The target is a 4'-phosphopantetheinyl transferase superfamily protein from Candidatus Scalindua sp.

Target sequence: MIDLFYTFFDTPLATDTWNSYLQNVPEEIQTQVIRFKRWQDRHSCLLGKILLREGLKKHGYPPDCLNNLSYSTYKRPFIDNSIDFNISHSGEYVMCAINTDGRVGIDIERKKPLNFAEFRNYMTPDEWDTMREAPDQSEYFYDLWTVKESVIKAEGKGLSIPLLDIHRVGDTANFNKNIWYIKKVAIDLNYSCHVATNNITPEICVCKFMSNKEFLP

Starting minibinder: MDEELDEIYERLKEEFPSSAPRIKFIIDEIKEEYEDDDDDDAYDPELIYVRIANRFGFIDNRYLIAID

Backbone model:
């Protein structure tokens, strides 16, 4: 079972709400959050940690569970071997996926005009030809992109994984001998979002949180 | 600032050439975000590496300057 928690923000949080959220994360994270100069970066960072905290609490972790965050060699955060999670944000959305039965990766991207020619050498001939013949090239590109990024994030080795090594076939994607199961998350037509997991029959429970109203001590 | 962001792009591209389009994607996004700022000197290079690490789940410790 995968729980996906997300929130939307387009204006700064009220000061009382902001201060309350900030106090509910460890001091190390508070320091990271307040160092961002753009308010949007502060909000996406803090809200991601708040979604994670609330999601972990739903699964029986204590309110101070973020004090136990550790980081892999590749700086992928984890708490223990019993639960996996991954955070992604783009534009106005912050996403946190939690998996109790394996690995999870999530990627969300606001769709914007791109010069697709710049990406040709990072797509297979089949992917490139399919995109060029697609009714909506931008939608095809971003869907493929967020699929591959979600797999890379689930693998947890960051920039060391080449995009060309991720091979999507329908609702699955392969990297080396690993099979990843792919689910599209359709929350906003202006965004592309996918979840990758090694659960064979993944089921996703989607929970929206109102960023300015849904706070639990 | 664009010049500093381009230097970060080239450094990471040299280390991770197969991920160049992913790195460029983030760098271009940051350039767009800072177009509306009145002060081009407002960015912090360490936070750029943090943005990249958070997006992709990782950059090698050499790029995350956590020393104060």
């Amino acid at each position: 079972m995968i729980d996906l928690f997300y929130t939307f923000f387009d204006t700064p949080l009220a000061t009382d709400t902001w201060n309350s959220y900030l106090q509910n994360v460890p001091e190390e994270i508070q320091t990271q959050v307040i160092r961002f100069k753009r308010w949007q970066d502060r909000h996406s960072c803090l809200l991601g940690k708040i979604l994670l905290r609330e999601g972990l609490k739903k699964h029986g972790y204590p309110p101070d569970c973020l004090n136990n965050l550790s980081y892999s060699t590749y700086k992928r955060p984890f708490i223990d071997n019993s639960i996996d999670f991954n955070i992604s944000h783009s534009g106005e959305y912050v996403m946190c996926a939690i998996n109790t039965d394996g690995r999870v990766g999530i990627d969300i991207e606001r769709k914007k005009p791109l010069n697709f020619a710049e990406f040709r050498n990072y797509m297979t001939p089949d992917e490139w030809d399919t995109m060029r013949e697609a009714p909506d090239q931008s939608e095809y590109f971003y869907d493929l992109w967020t699929v591959k990024e979600s797999v890379i994030k689930a693998e947890g080795k960051g920039l060391s994984i080449p995009l060309l090594d991720i091979h999507r076939v329908g609702d699955t994607a392969n990297f080396n001998k690993n099979i990843w199961y792919i689910k599209k998350v359709a929350i906003d037509l202006n965004y592309s979002c996918h979840v990758a997991t090694n659960n064979i029959t993944p089921e996703i429970c989607v929970c929206k949180f109102m960023s300015n109203k849904e706070f639990l001590p | 600032m664009d010049e500093e962001l381009d230097e970060i792009y080239e450094r990471l591209k040299e280390e991770f050439p197969s991920s160049a389009p992913r790195i460029k994607f983030i760098i271009d996004e940051i350039k767009e975000e800072y177009e509306d700022d009145d002060d081009d000197d407002a960015y912090d290079p360490e936070l750029i590496y943090v943005r990249i690490a958070n997006r992709f789940g990782f950059i090698d410790n050499r790029y995350l300057i956590a020393i104060d």

Every structure and binding effect described here is predicted by computation, not measured.

## Variant 1

What does Ile23Gln/Asn61Gln do to the starting binder, our first baseline? Ile23, in helix 2, packs against target Leu159, while loop residue Asn61 hydrogen-bonds to target Lys75.

Result: The pair is expected to hurt. No reliable binding arrangement emerges, so the cause is unclear, though glutamine may suit Leu159 less well than hydrophobic isoleucine.

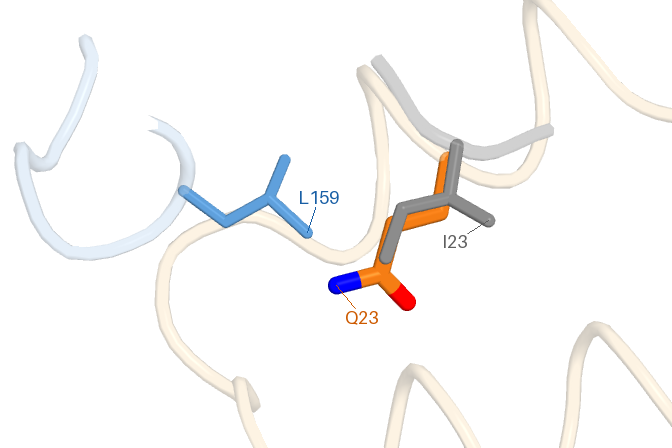
Ile23Gln beside target Leu159, with the old side chain gray, the new one orange and target residues blue. In every panel, a dashed line is a polar contact in that particular model; the text goes by what most predictions agree on, which may be fewer bonds.

## Variant 2

How does Phe16Leu/Lys24Leu/Leu47Phe/Arg55Lys fare? Phe16 touches target Leu159, and Leu47 target Arg35 and Phe36. Lys24 and Arg55 form salt bridges with target Glu118 and Glu109, respectively.

Result: Predicted binding is about the same, and the baseline stays. The binder shifts and Leu16 loses contact, but Lys55 keeps its bridge. Leu24 packs against target Glu118 and Phe119, perhaps offsetting the lost charge pair.

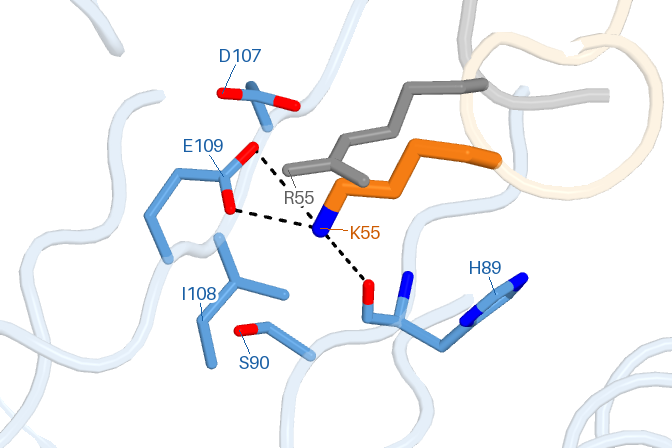
Arg55Lys with target His89, Asp107 and Glu109.

## Variant 3

What follows from Ser19Val/Arg22Lys/Glu46Met/Phe58Asp? Arg22 lies against the target's Trp145, Ile152, Leu159 and Leu163, bridging to Glu149. Ser19 hydrogen-bonds to target Leu159's backbone, Glu46 pairs with target Arg35, and Phe58 touches target Tyr74 and Gly158.

Result: This is a poorer predicted binder. Lys22 bridges to target Glu109 instead and covers less hydrophobic surface. The bonds at 19 and 46 disappear, and Asp58 makes little contact. Any of these losses could contribute.

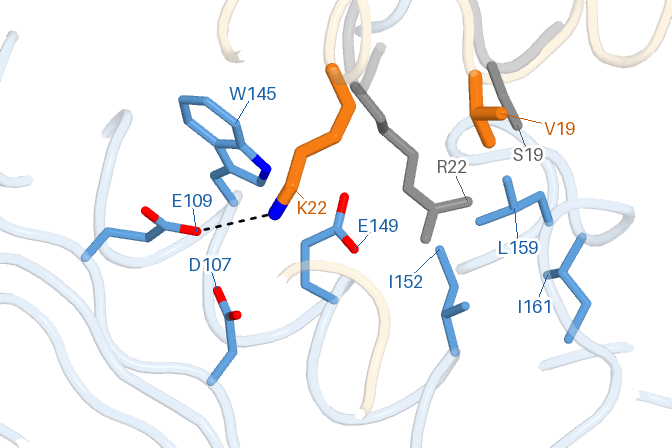
Arg22Lys and Ser19Val with target Glu109, Trp145, Glu149 and Leu159.

## Variant 4

What about Ser18Asp/Phe25Thr/Tyr34Trp/Ala42Ser? On the target, Ser18 touches Pro162, Phe25 meets Glu109, Leu114, Tyr142 and Trp145, Tyr34 rests on Arg38, and Ala42 grazes Lys37.

Result: The prediction hardly moves, so the baseline stands. Thr25 reaches only target Phe119, and Trp34 has no lasting contact. The contacts do not explain why these losses cost so little.

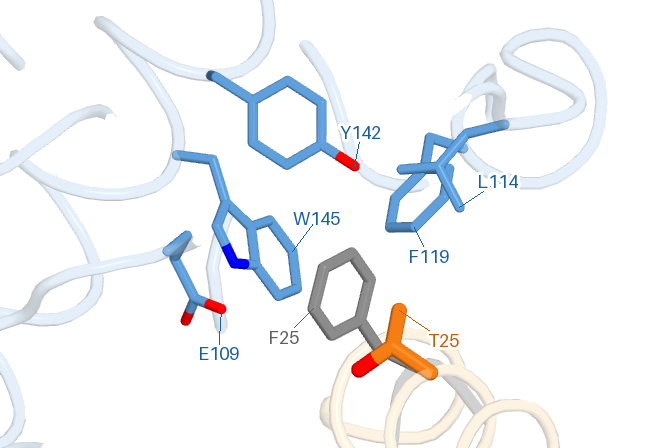
Phe25Thr with target Phe119, Tyr142 and Trp145.

## Variant 5

What happens with Lys24Asp/Phe58Gln? Lys24, in helix 2, pairs with target Glu118, and loop residue Phe58 lies against target Tyr74 and Gly158.

Result: These changes are expected to hurt, and the binder cannot be placed with confidence. Aspartate might repel Glu118, while glutamine gives up aromatic packing.

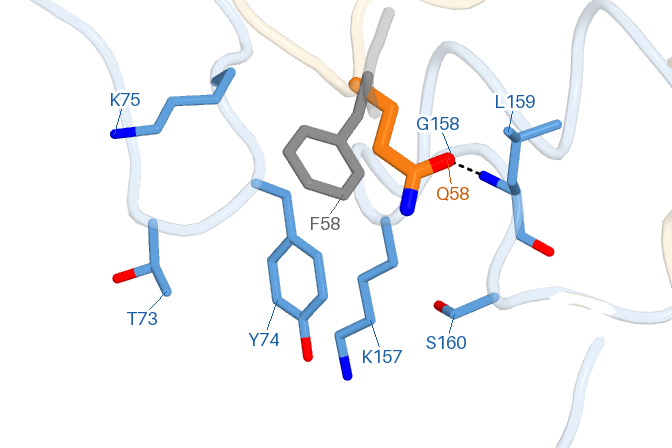
Phe58Gln with target Tyr74, Gly158 and Leu159.

## Variant 6

How does Ala20Glu/Glu46His compare? Ala20 brushes target Tyr122, and Glu46, in helix 3, forms a salt bridge with target Arg35.

Result: Predicted binding stays level, and neither change is kept. Glu20 hydrogen-bonds to Tyr122, while His46 only packs against Arg35. The gain and loss may cancel, or both may be minor.

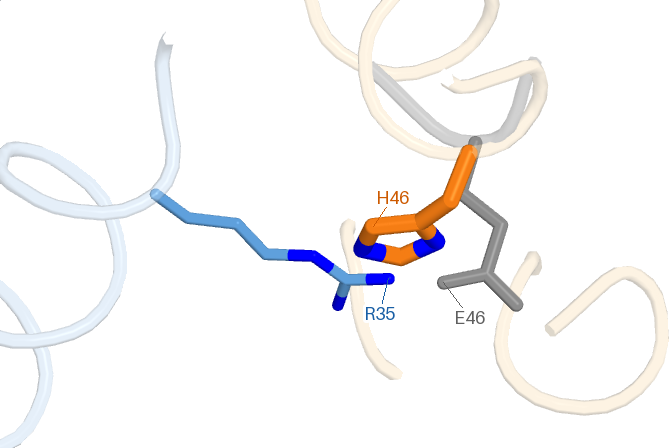
Glu46His beside target Arg35.

## Variant 7

What does Phe25Tyr/Arg51Met bring? Phe25 sits among target Glu109, Leu114, Tyr142 and Trp145. Arg51, in helix 3, pairs with target Asp41 but lies near the like-charged target Arg38.

Result: This better predicted binder becomes the baseline. Tyr25 keeps its packing and hydrogen-bonds to Glu109. The binder shifts, bringing Met51, Val50 and Asn54 against target Phe36. Relieving repulsion and covering that ring may help, though neither change is tested alone.

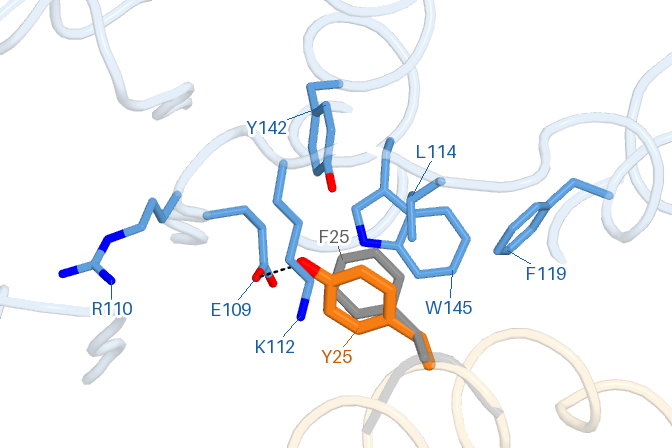
Phe25Tyr with target Glu109, Leu114, Tyr142 and Trp145.

## Variant 8

Where does Tyr34Asp/Leu47Lys lead? Tyr34 now rests on the target's Lys37 and Arg38 and hydrogen-bonds to its Asp41. Leu47 packs against target Arg35.

Result: The pair is expected to hurt badly. Asp34 only skims Arg38, and Lys47 only skims Arg35. Since Trp34 lost contact harmlessly in variant 4, the new charges may be the problem, each lying near a like charge on the target.

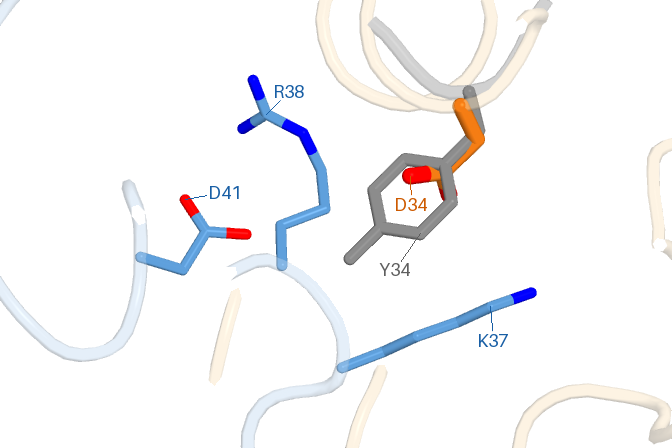
Tyr34Asp with target Lys37, Arg38 and Asp41.

## Variant 9

How does Phe16Tyr/Glu29Tyr/Tyr43Arg/Val50Thr perform? Glu29 pairs with target Lys112, though it is close to target Glu109. Phe16 touches target Leu159, Tyr43 grazes target Lys37, and Val50 meets target Phe36.

Result: It is a poorer predicted binder. Tyr16 keeps its contact, Arg43 has no steady partner, and Tyr29 trades the salt bridge for a hydrogen bond to target Asp41. Thr50 and Asn54 draw back from Phe36, which may contribute.

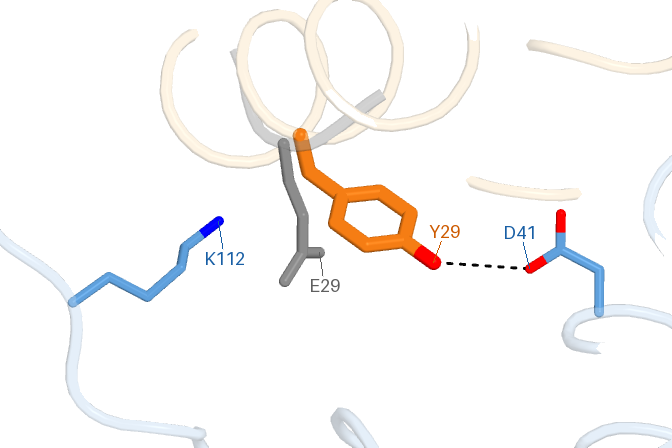
Glu29Tyr with target Asp41 and Lys112.

## Variant 10

What comes of Tyr25Met/Tyr63Glu? Tyr25 hydrogen-bonds to target Glu109 beside the target's Tyr142 and Trp145, and loop residue Tyr63 touches target Lys75.

Result: Little difference is predicted, and the baseline holds. Met25 packs against target Phe119, Phe141 and Trp145, while Glu63 still meets Lys75. Position 25 apparently can do without both ring and hydroxyl.

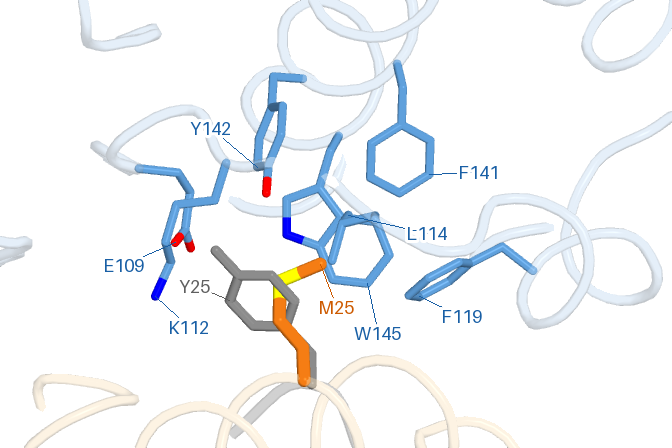
Tyr25Met with target Phe119, Phe141 and Trp145.

## Variant 11

What about Lys24Glu/Tyr25Gln, two neighbours in helix 2? Lys24 pairs with target Glu118, and Tyr25 contacts target Glu109, Leu114, Tyr142 and Trp145.

Result: This is a far poorer predicted binder. Gln25 hydrogen-bonds to Glu109 and Trp145 but packs less, and Glu24 loses contact. Leucine was tolerated at 24, whereas both acids appear in poorer variants, suggesting repulsion from Glu118.

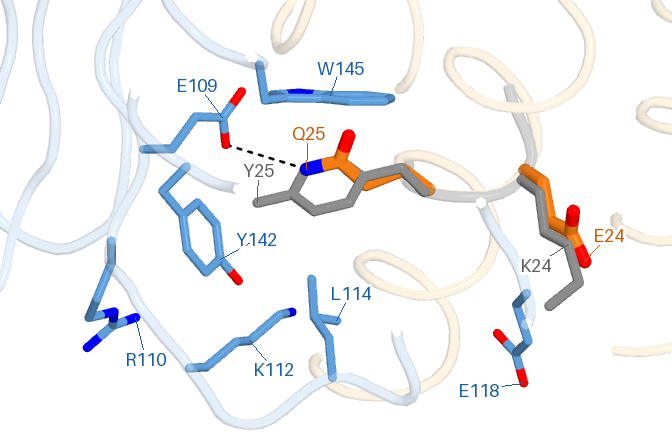
Lys24Glu and Tyr25Gln with target Glu109, Glu118 and Trp145.

## Variant 12

What does Phe16Lys/Arg22His/Glu46Tyr/Tyr63Gln do? Arg22 bridges to target Glu149 and hydrogen-bonds to target Gly158's backbone. Phe16, Glu46 and Tyr63 contact target Leu159, Arg35 and Lys75, respectively.

Result: The combination is expected to hurt greatly. His22 preserves the packing but offers only a hydrogen bond to Glu149. Lys16 and Tyr46 stay in contact, while Gln63 does not. Losing arginine's charge and reach is a plausible cause, though not an isolated one.

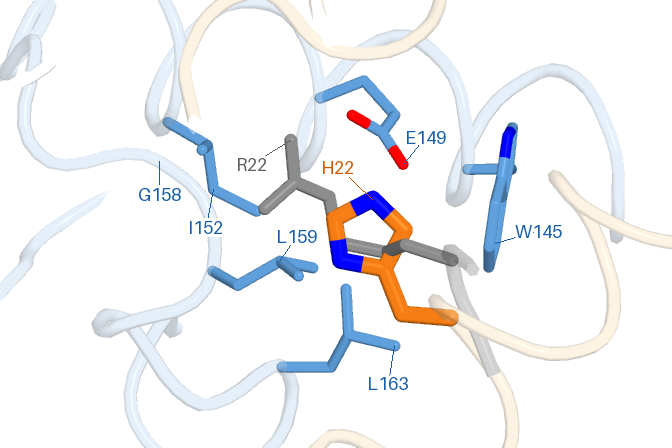
Arg22His with target Trp145, Glu149, Ile152 and Leu163.

## Variant 13

How does Tyr25Glu/Tyr34Asp turn out? These helix 2 tyrosines hydrogen-bond to target Glu109 and Asp41, respectively, and pack against nearby side chains.

Result: A much poorer predicted binder emerges, with no trustworthy placement on the target. Each change would put an acid near an acid, so repulsion is a reasonable guess.

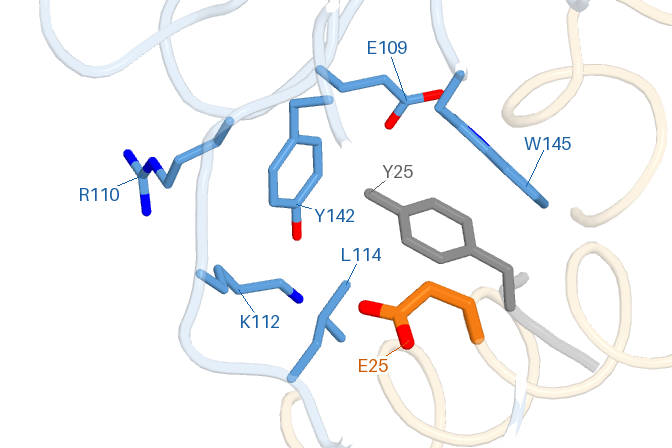
Tyr25Glu with target Glu109, Tyr142 and Trp145.

## Variant 14

What happens in helix 3 with Leu47Gln/Asn54Leu? Leu47 touches target Arg35. Asn54 meets target Phe36 and hydrogen-bonds to target His89.

Result: The pair is expected to help and joins the baseline. Leu54 keeps a backbone hydrogen bond to His89 and packs against the target's Phe36, Asp41, Cys45 and His89. Gln47 makes only glancing contact, so fuller packing at 54 seems the likelier reason.

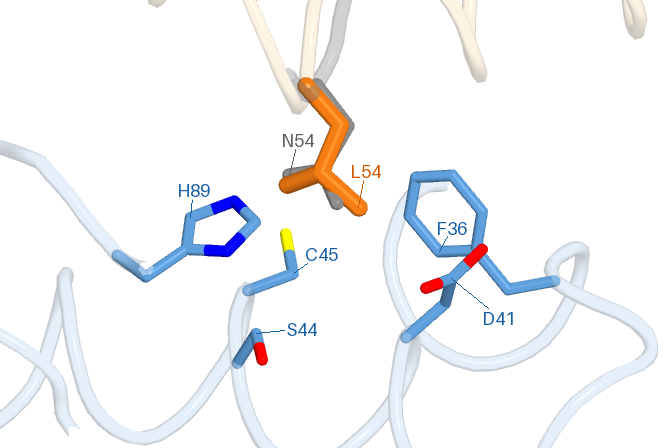
Asn54Leu with target Phe36, Asp41, Cys45 and His89.

## Variant 15

What follows from Ser18Asn/Tyr25Phe/Val50Asp/Ile59Pro? On the target, Ser18 touches Pro162, Tyr25 hydrogen-bonds to Glu109, Val50 meets Phe36, and Ile59 brushes Tyr74 and Lys75.

Result: This is a better predicted binder and the new baseline. As the binder shifts, Asn18 hydrogen-bonds to target Ser160's backbone, and Phe25 nestles against target Phe119, Tyr142 and Trp145. Asp50 bridges to target Arg35 while still touching Phe36. Pro59 packs against target Tyr71 and Lys75, with a backbone hydrogen bond to target Gln32. These gains may act together.

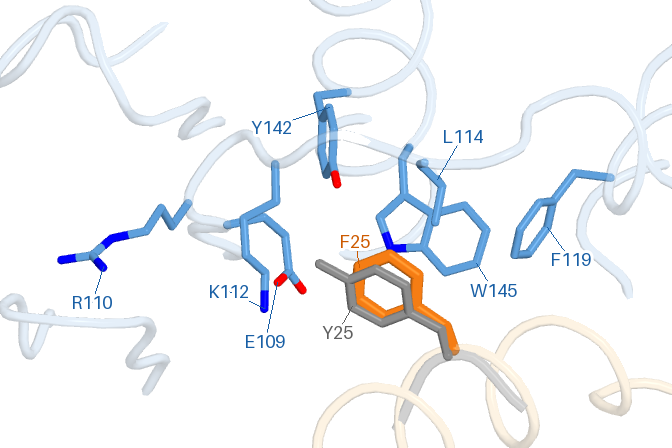
Tyr25Phe with target Phe119, Tyr142 and Trp145.

## Variant 16

How does Phe25Leu/Asp60Asn compare? Phe25 contacts target Glu109, Phe119, Tyr142 and Trp145, while loop residue Asp60 sits near the like-charged target Glu28.

Result: Predicted binding is essentially unchanged, and the baseline remains. Leu25 packs against target Leu114, Phe119 and Trp145, apparently an adequate substitute. Asn60 removes a like-charge pairing without evident benefit.

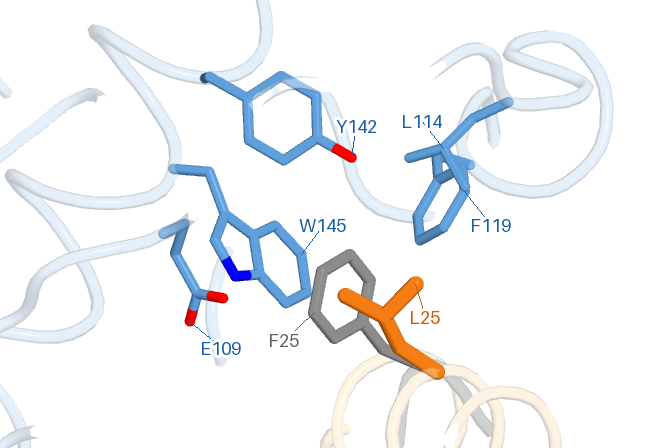
Phe25Leu with target Leu114, Phe119 and Trp145.

## What does this target want?

Variant 15 is the best design, a far better predicted binder than the start. It carries Ser18Asn/Leu47Gln/Val50Asp/Arg51Met/Asn54Leu/Ile59Pro, with position 25 back to phenylalanine.

Final sequence: MDEELDEIYERLKEEFPNSAPRIKFIIDEIKEEYEDDDDDDAYDPEQIYDMIALRFGFPDNRYLIAID

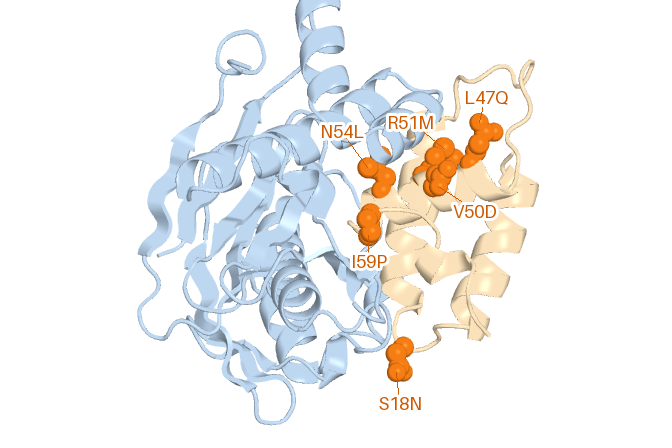
The final complex, with the target pale blue, the binder pale orange and side chains that differ from the start as orange spheres.

Because changes came in groups, each preference is an inference. In binder helix 2, the predictions favor arginine at 22, reaching target Glu149 past Trp145, and lysine at 24, facing target Glu118. Position 25 suits aromatic or aliphatic side chains against target Phe119 and Trp145, and even threonine is tolerated.

In helix 3, they favor hydrophobic Met51 and Leu54 around target Phe36, with Asp50 pairing with target Arg35. In the loops, they favor Asn18 and Ser19 bonding to the backbone of target Ser160 and Leu159, Phe58 against target Gly158 and Leu159, and Pro59 against target Tyr71 and Lys75.

The predictions argue against replacing binder Arg22, placing acids at 24, 25 or 34, or exchanging Phe58 for a polar side chain.